The target is bacterial D-glycero-beta-D-manno-heptose 1-phosphate adenylyltransferase.

Target sequence: MGKIVKLQELIQIRKKAKKENKKVVFTNGCFDLLHRGHIEYLKKAKKLGDILIVGLNSDSSVKKIKGEGRPIQDQADRAVILASLYFVDYVCIFNELTPLKLISKLIPDILAKGGDWKVKDIVGKDIVESHGGKVLSIKMVKGKSTRNIIQTILKKIRR

Starting binder sequence: SAKREVLRVYKLLEKRGIELTFESFVKELRKDYDPDSPEFQKMAAVIDEHFDKKTLEQLEKEVE

The two are predicted to dock like this:
């Protein structure tokens, strides 16, 4: 079962992983109302290395990005749910719009992003690659999104 | 570029007299950009780095 950690503890975890020659994978997201797409993506991300760290947008960050009504689940619940996944080792909540500051302090060995992203467009690419790391885009399962879940609920149950 | 688009939105908000906050800025971006898109995330990274009036004005000089 994974652990929810603050940035300072996460920095120490990263230093230890480097001394032990363990590959650190970092990814991020809102992870509001988990779906199959999230699960398959995070499993693939974990397989890229030894330790998977997930940067989780705080409630305030999600609200700024997604607008009113989001997140559906608060950050404490979203973090516990993520950390309960057997392939997620650490969860760290961040307040910025993007994980750029977090990535800059961690310097993961592998930066993974879900979706139809060109690698050149991934936030944090330059700093990760300049330190010898890899940046990868992982294909998402089509048709699986939190927005689709919300729309289905509204159509079928609440309108 | 992401920097130029951020500056365009900043100037638009100033012209309309809308208070410049993270919320008002991102709300304007959402009109034209999907929050899950690479374009949005690149602009969000610029905002995270440069979000105050003084710093955004300095960014304008860099982009020109």
């Amino acid at each position: 079962m994974g652990k929810i950690v603050k940035l300072q503890e996460l920095i120490q975890i990263r230093k230890k992983a480097k001394k032990e020659n363990k590959k650190v994978v970092f990814t991020n997201g809102c992870f509001d109302l988990l779906h199959r797409g999230h699960i398959e993506y995070l499993k693939k991300a974990k397989k890229l290395g030894d330790i998977l760290i997930v940067g989780l947008n705080s409630d305030s960050s999600v609200k700024k990005i997604k607008g009113e009504g989001r997140p559906i689940q608060d950050q404490a619940d979203r973090a516990v749910i993520l950390a309960s996944l057997y392939f997620v080792d650490y969860v760290c909540i961040f307040n910025e719009l993007t994980p750029l500051k977090l990535i800059s302090k961690l310097i993961p060995d592998i930066l993974a992003k879900g979706g139809d992203w060109k690698v050149k467009d991934i936030v944090g690419k330059d700093i990760v690659e300049s330190h010898g790391g890899k940046v990868l885009s992982i294909k998402m399962v089509k048709g699986k999104s939190t927005r689709n879940i919300i729309q289905t609920i509204l159509k079928k149950i609440r309108r | 570029s992401a920097k130029r688009e951020v500056l365009r939105v900043y100037k638009l908000l100033e012209k309309r007299g809308i208070e410049l906050t993270f919320e008002s800025f991102v709300k304007e971006l959402r009109k034209d950009y999907d929050p899950d898109s690479p374009e949005f995330q690149k602009m969000a990274a610029v905002i995270d780095e440069h979000f105050d009036k003084k710093t955004l004005e300095q960014l304008e000089k860099e982009v020109e």

Nothing here is measured: every structure and outcome is a computed prediction.

## Candidate 1

The binder takes E23→Q in helix 2 and D48→S in helix 3, and is predicted to bind worse than the starting design. E23 has no lasting contact with the target, but D48 rests against target E96 and L97 and hydrogen-bonds to T98 and to the backbone of L97 and T98. A carboxylate suits such a loop because it accepts hydrogen bonds from backbone amides and hydroxyls. The shorter, neutral serine may be unable to do the same job, although this candidate cannot be placed reliably on the target. The starting design remains the template, the best design so far, on which the next substitutions are made.

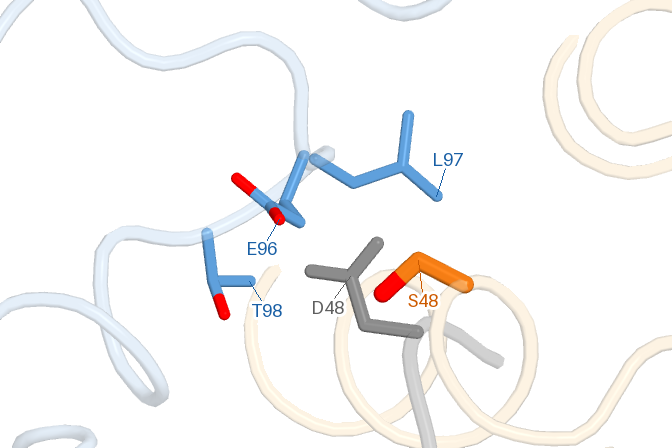
D48→S overlaid on the template's pose, with the old side chain gray, the new one orange, and target E96, L97 and T98 blue. Only one of the repeated predictions is pictured each time, with dashes for its possible hydrogen bonds; a bond that most other predictions lack is treated as absent in the text.

## Candidate 2

With F40→N and D48→I, both in helix 3, the modelled interface deteriorates. Binder F40 only grazes target I65, though replacing its ring with a polar amide could disturb the binder's own packing. Isoleucine at 48 has no side-chain atoms that can hydrogen-bond to the target loop. No dependable pose emerges, and either substitution could be responsible.

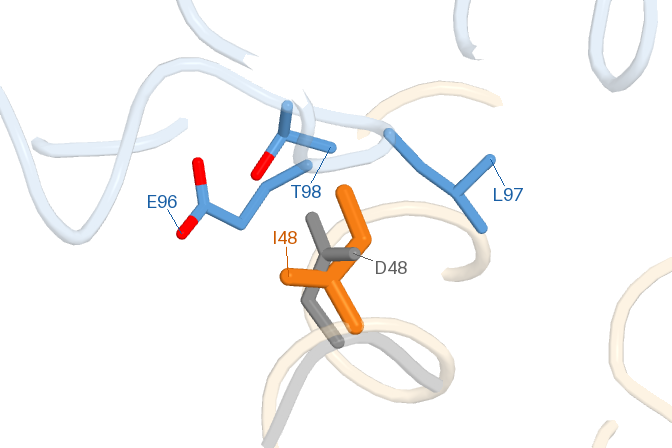
D48→I overlaid on the template's pose, beside target E96, L97 and T98.

## Candidate 3

E23→R and R30→N, both in helix 2, are predicted to be tolerated, with no clear gain, so the template stays. Binder R30 hydrogen-bonds to the backbone of target K64 and lies against K66, whereas binder E23 has no regular partner. Asparagine has far less reach than arginine, but the new pose is uncertain, and the contacts do not explain why the pair costs so little.

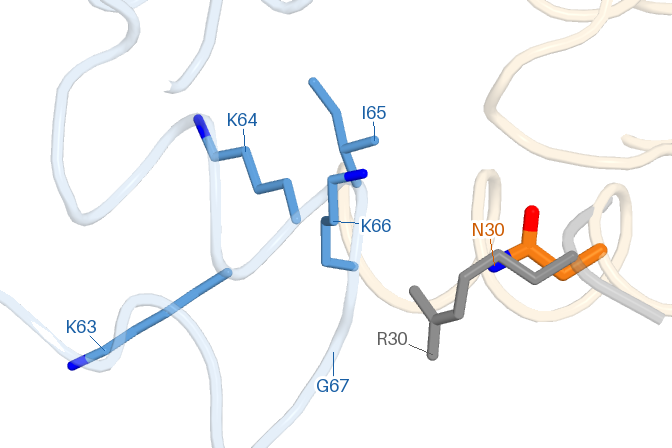
R30→N beside the target stretch from K63 to G67.

## Candidate 4

A45→V and I47→L, both in helix 3, give a better predicted binder. Binder A45 touches only target V123, while valine reaches T98 and L100 as well. Leucine at 47 keeps isoleucine's contact with target L97. Elsewhere, binder K42 stops packing against target D121 but retains their salt bridge. Valine's extra methyl groups plausibly fill a largely nonpolar patch that alanine leaves open, though neither substitution is tested alone. Both enter the template.

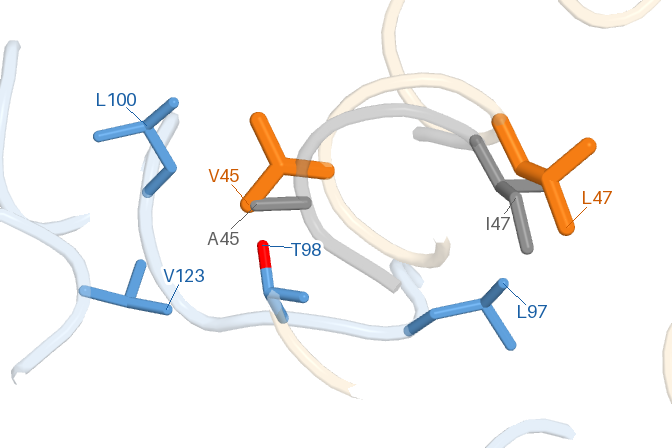
A45→V and I47→L with target L97, T98, L100 and V123.

## Candidate 5

After F22→K in helix 2 and K42→Q in helix 3, the modelled interface improves. Binder F22 lies against target K64 and L97, and the lysine keeps only the K64 contact. Glutamine at 42 gives up the salt bridge to target D121 and merely brushes D121 and V123. Binder R30 also loses its contact with target K66. These losses do not explain the gain, but they suggest that the ring and the salt bridge are dispensable. This candidate becomes the template.

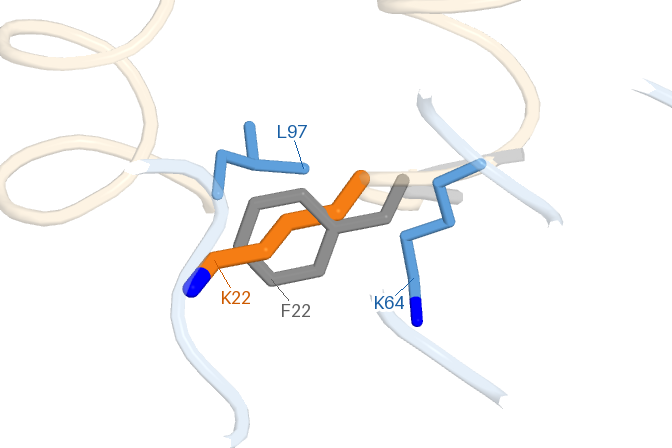
F22→K beside target K64 and L97.

## Candidate 6

R30→A in helix 2 and L47→I in helix 3 are predicted to be severely damaging. Alanine cannot make arginine's hydrogen bond to the backbone of target K64 and finds no stable contact in its place, while isoleucine at 47 still meets target L97. The lost bond is a plausible cause. However, position 47 changes too, and R30→N is tolerated alongside E23→R in the starting design, so arginine's value may depend on context.

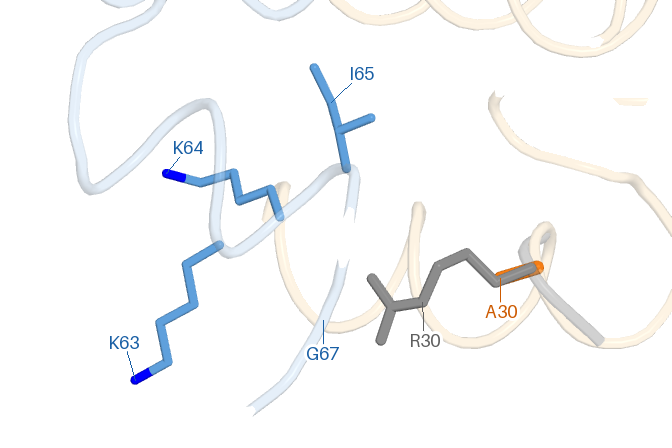
R30→A near target K63, K64, I65 and G67.

## Candidate 7

Carrying V26→L in helix 2 and P38→M in helix 3, this candidate is predicted to bind much worse. In the template, V26 sits against target K64 and L97, and P38 against target W117 and D121. Both replacements remain hydrophobic but are longer, so they may crowd sites that suit compact side chains. Without a trustworthy pose, that remains an inference.

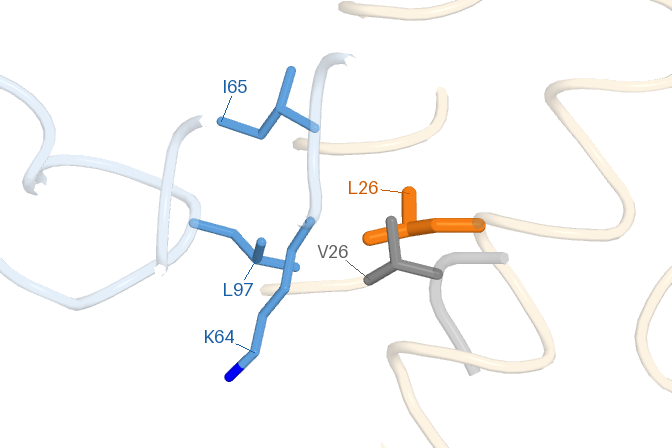
V26→L with target K64, I65 and L97.

## Candidate 8

P35→Q and S37→N, in the loop before helix 3, make a far poorer predicted binder. Binder P35 rests on target I65, and binder S37 just skims target W117. Proline offers a nonpolar ring and restricts the backbone, so a flexible, polar glutamine may cost both the contact and the loop's shape. The candidate's placement is too uncertain to confirm this.

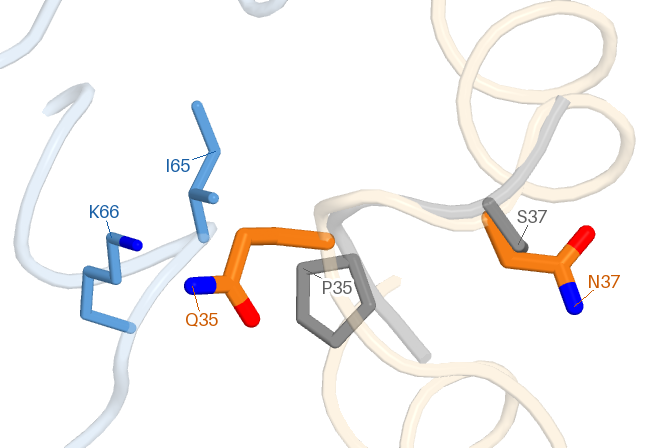
P35→Q and S37→N overlaid on the template's pose, near target I65 and K66.

## Candidate 9

Helix 3 receives Q41→N and L47→P, and the modelled interface deteriorates sharply. The template lays Q41 against target W117 and L47 against target L97, but the candidate has no reliable pose. Asparagine is a methylene shorter than glutamine and may fall short of the tryptophan. Proline within a helix removes a backbone hydrogen bond and tends to cause a kink, which here could displace the binder's neighbouring D48.

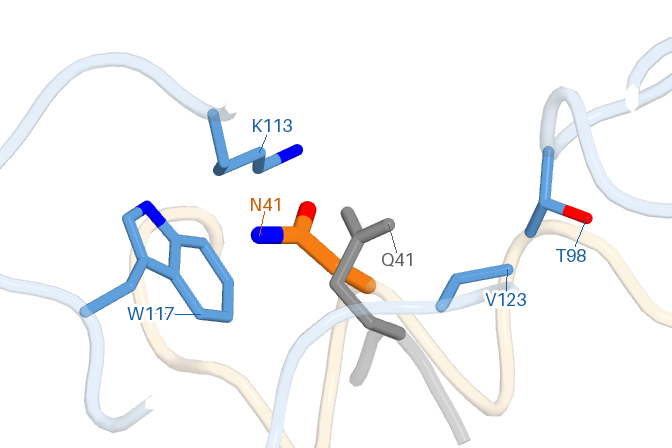
Q41→N overlaid on the template's pose, with target T98, K113, W117 and V123.

## Candidate 10

The pairing of D36→K in the loop with Q41→I in helix 3 is predicted to be highly damaging. Binder D36, salt-bridged to target K66 at the start, now only lightly touches K66 and W117. A lysine there could bring like charges together. At 41, branched isoleucine may fit against target W117 less well than slender glutamine does. The new pose is too doubtful to separate these possibilities.

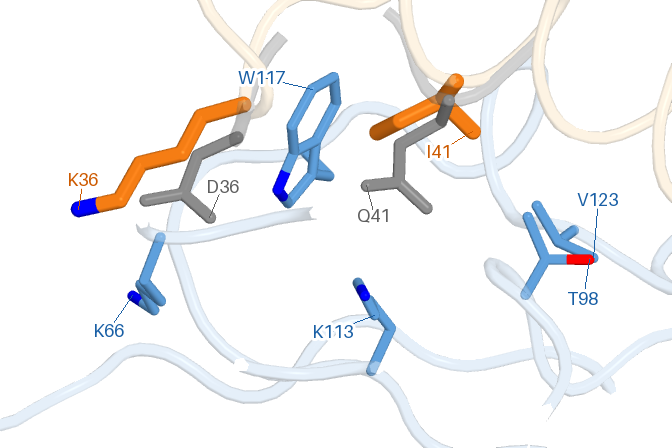
Q41→I and D36→K with target residues including K66 and W117.

## Candidate 11

With A44→T and D48→Y in helix 3, the design is predicted to bind worse, and it adopts a different pose. Binder A44 contacts target L97, whereas threonine lies against target I65 and hydrogen-bonds to its backbone. Tyrosine at 48 leans on target K64 and L97, without aspartate's hydrogen bonds to L97 and T98. The new contacts apparently do not make up for the arrangement they replace.

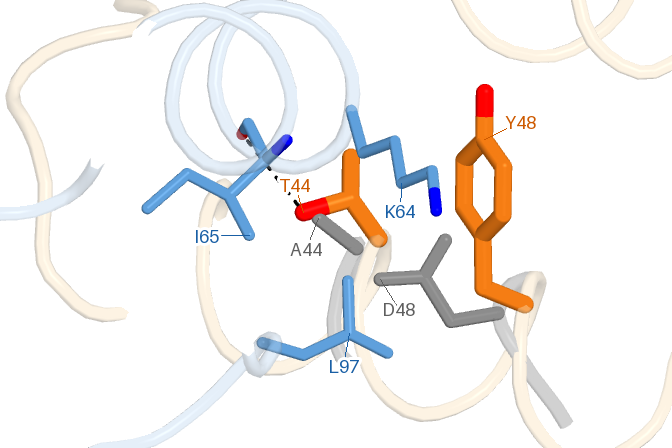
D48→Y and A44→T near target K64, I65 and L97, with the old binder overlaid on the new pose.

## Candidate 12

K22→H in helix 2 and L47→I in helix 3 yield a poorer predicted binder. Histidine still touches target K64 and isoleucine still touches target L97, so the contacts leave the decline unexplained. Candidate 6 also carries L47→I, which hints that leucine's shape fits better here, but each time another substitution could account for the loss.

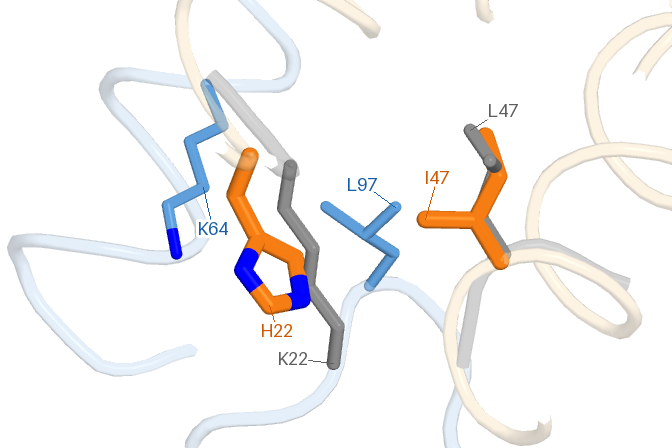
K22→H and L47→I beside target K64 and L97.

## Candidate 13

V26→R in helix 2 and P38→W in helix 3 are predicted to be very damaging, and no convincing pose is found. Arginine would put a long, positive side chain where valine meets target K64 and L97. Tryptophan would need much more room than proline beside target W117 and D121. As in candidate 7, enlarging both positions goes badly, suggesting that at least one needs to stay compact.

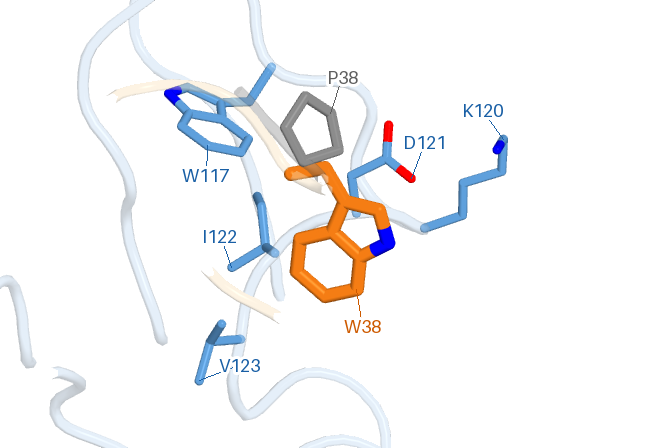
P38→W overlaid on the template's pose, with target W117 and K120 to V123.

## Candidate 14

When R30→Q in helix 2 accompanies D48→Q in helix 3, the modelled interface deteriorates greatly. Both original residues hydrogen-bond to the target's backbone, R30 at K64 and D48 at L97 and T98. Glutamine can also form hydrogen bonds, but it is uncharged, shorter than arginine and longer than aspartate. Polarity alone is probably not enough, although the pose is too uncertain to show which bonds survive.

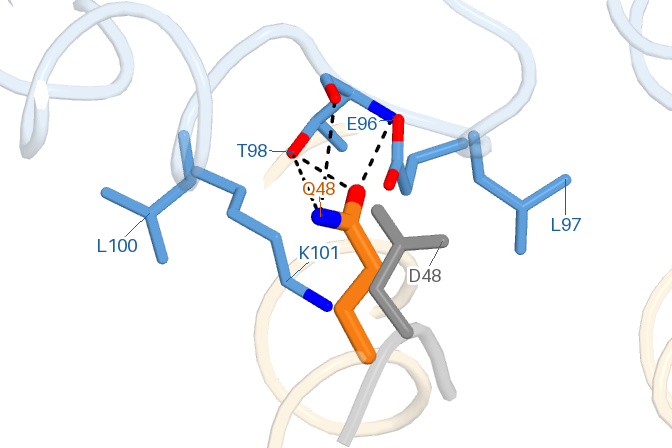
D48→Q with target E96, L97, T98, L100 and K101.

## Candidate 15

Helix 2 takes V26→I and R30→K, giving a much poorer predicted binder. Isoleucine keeps valine's contacts with target K64 and L97. Lysine hydrogen-bonds to the backbone of target I65 and K66 instead of K64, and binder P35 loses its contact with target I65. Both substitutions are chemically conservative, yet a little extra bulk or a relocated hydrogen bond may be enough to disturb the packing nearby.

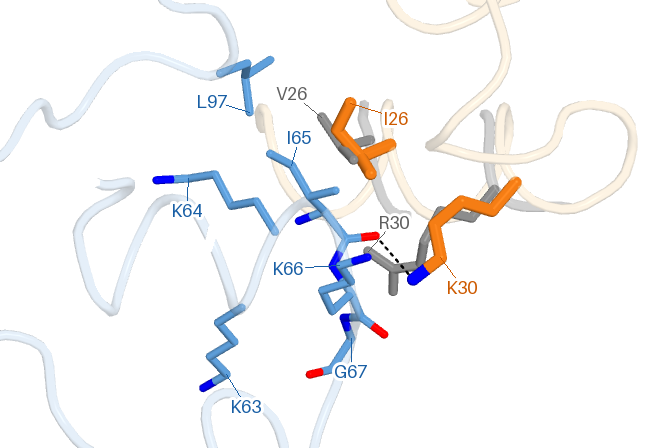
R30→K and V26→I with target K63 to G67 and L97.

## Candidate 16

D52→E in helix 3 and K54→G in the following loop are predicted to be advantageous. Binder D52 has no persistent target contact, but glutamate, a methylene longer, forms a salt bridge with target K101. It also comes close to the like charge of target E96, a cost the new bridge may outweigh. Position 54 makes no lasting contact before or after, though glycine could help through loop geometry. Both substitutions join the template, which is otherwise candidate 5.

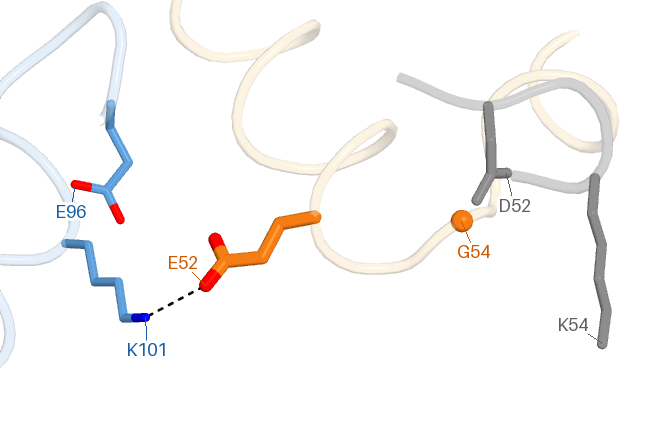
D52→E and K54→G with target E96 and K101, the old binder overlaid on the new pose.

## Candidate 17

With S1→D at the N-terminus and H50→K in helix 3, the design is predicted to bind better. Neither position engages the target consistently before or after, so the contacts offer no explanation. An effect on the binder's own helices or charge distribution is possible. Both substitutions are kept.

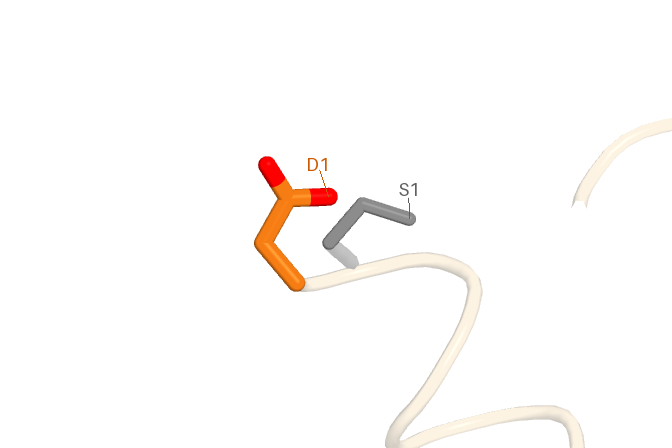
S1→D, with no target residue near enough to be drawn.

## The resulting design

Candidate 17 is the best overall, a far better predicted binder than the start, with a confidently modelled interface. It carries S1→D, F22→K, K42→Q, A45→V, I47→L, H50→K, D52→E and K54→G.

Final binder sequence: DAKREVLRVYKLLEKRGIELTKESFVKELRKDYDPDSPEFQQMAVVLDEKFEKGTLEQLEKEVE

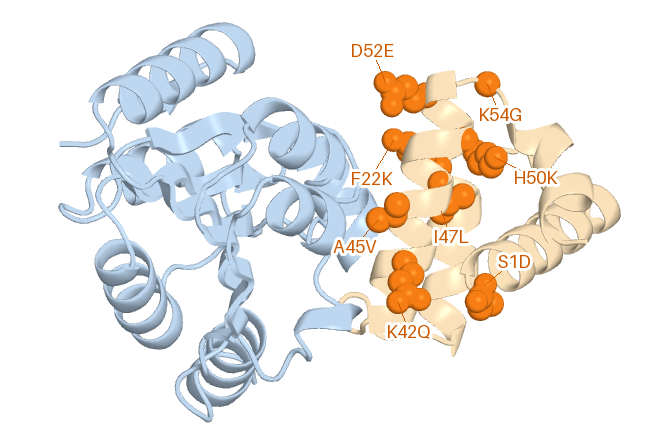
The final complex, with the target pale blue, the binder pale orange, and side chains that differ from the start as orange spheres.

The predictions favor modestly sized nonpolar side chains around the target's hydrophobic residues: binder V26, A44 and L47 against target L97, and binder V45 against target T98, L100 and V123. Binder P35 covers target I65, binder P38 and Q41 meet target W117, and binder K22 and E23 lie against target K64, with K22 also reaching L97 in the final model.

Around this packing, they favor polar side chains of the appropriate length and charge: aspartate at 48 for the target's L97–T98 loop, arginine at 30 for the backbone of target K64, and glutamate at 52 for target K101.

They disfavor replacing binder D48, enlarging positions 26 and 38 together, altering the loop from 35 to 37, and putting proline in the middle of helix 3. Even similar residues at 30, 41 and 47 appear only in poorer predicted binders once the template has improved. Because all substitutions come in pairs, each single-position preference remains an inference.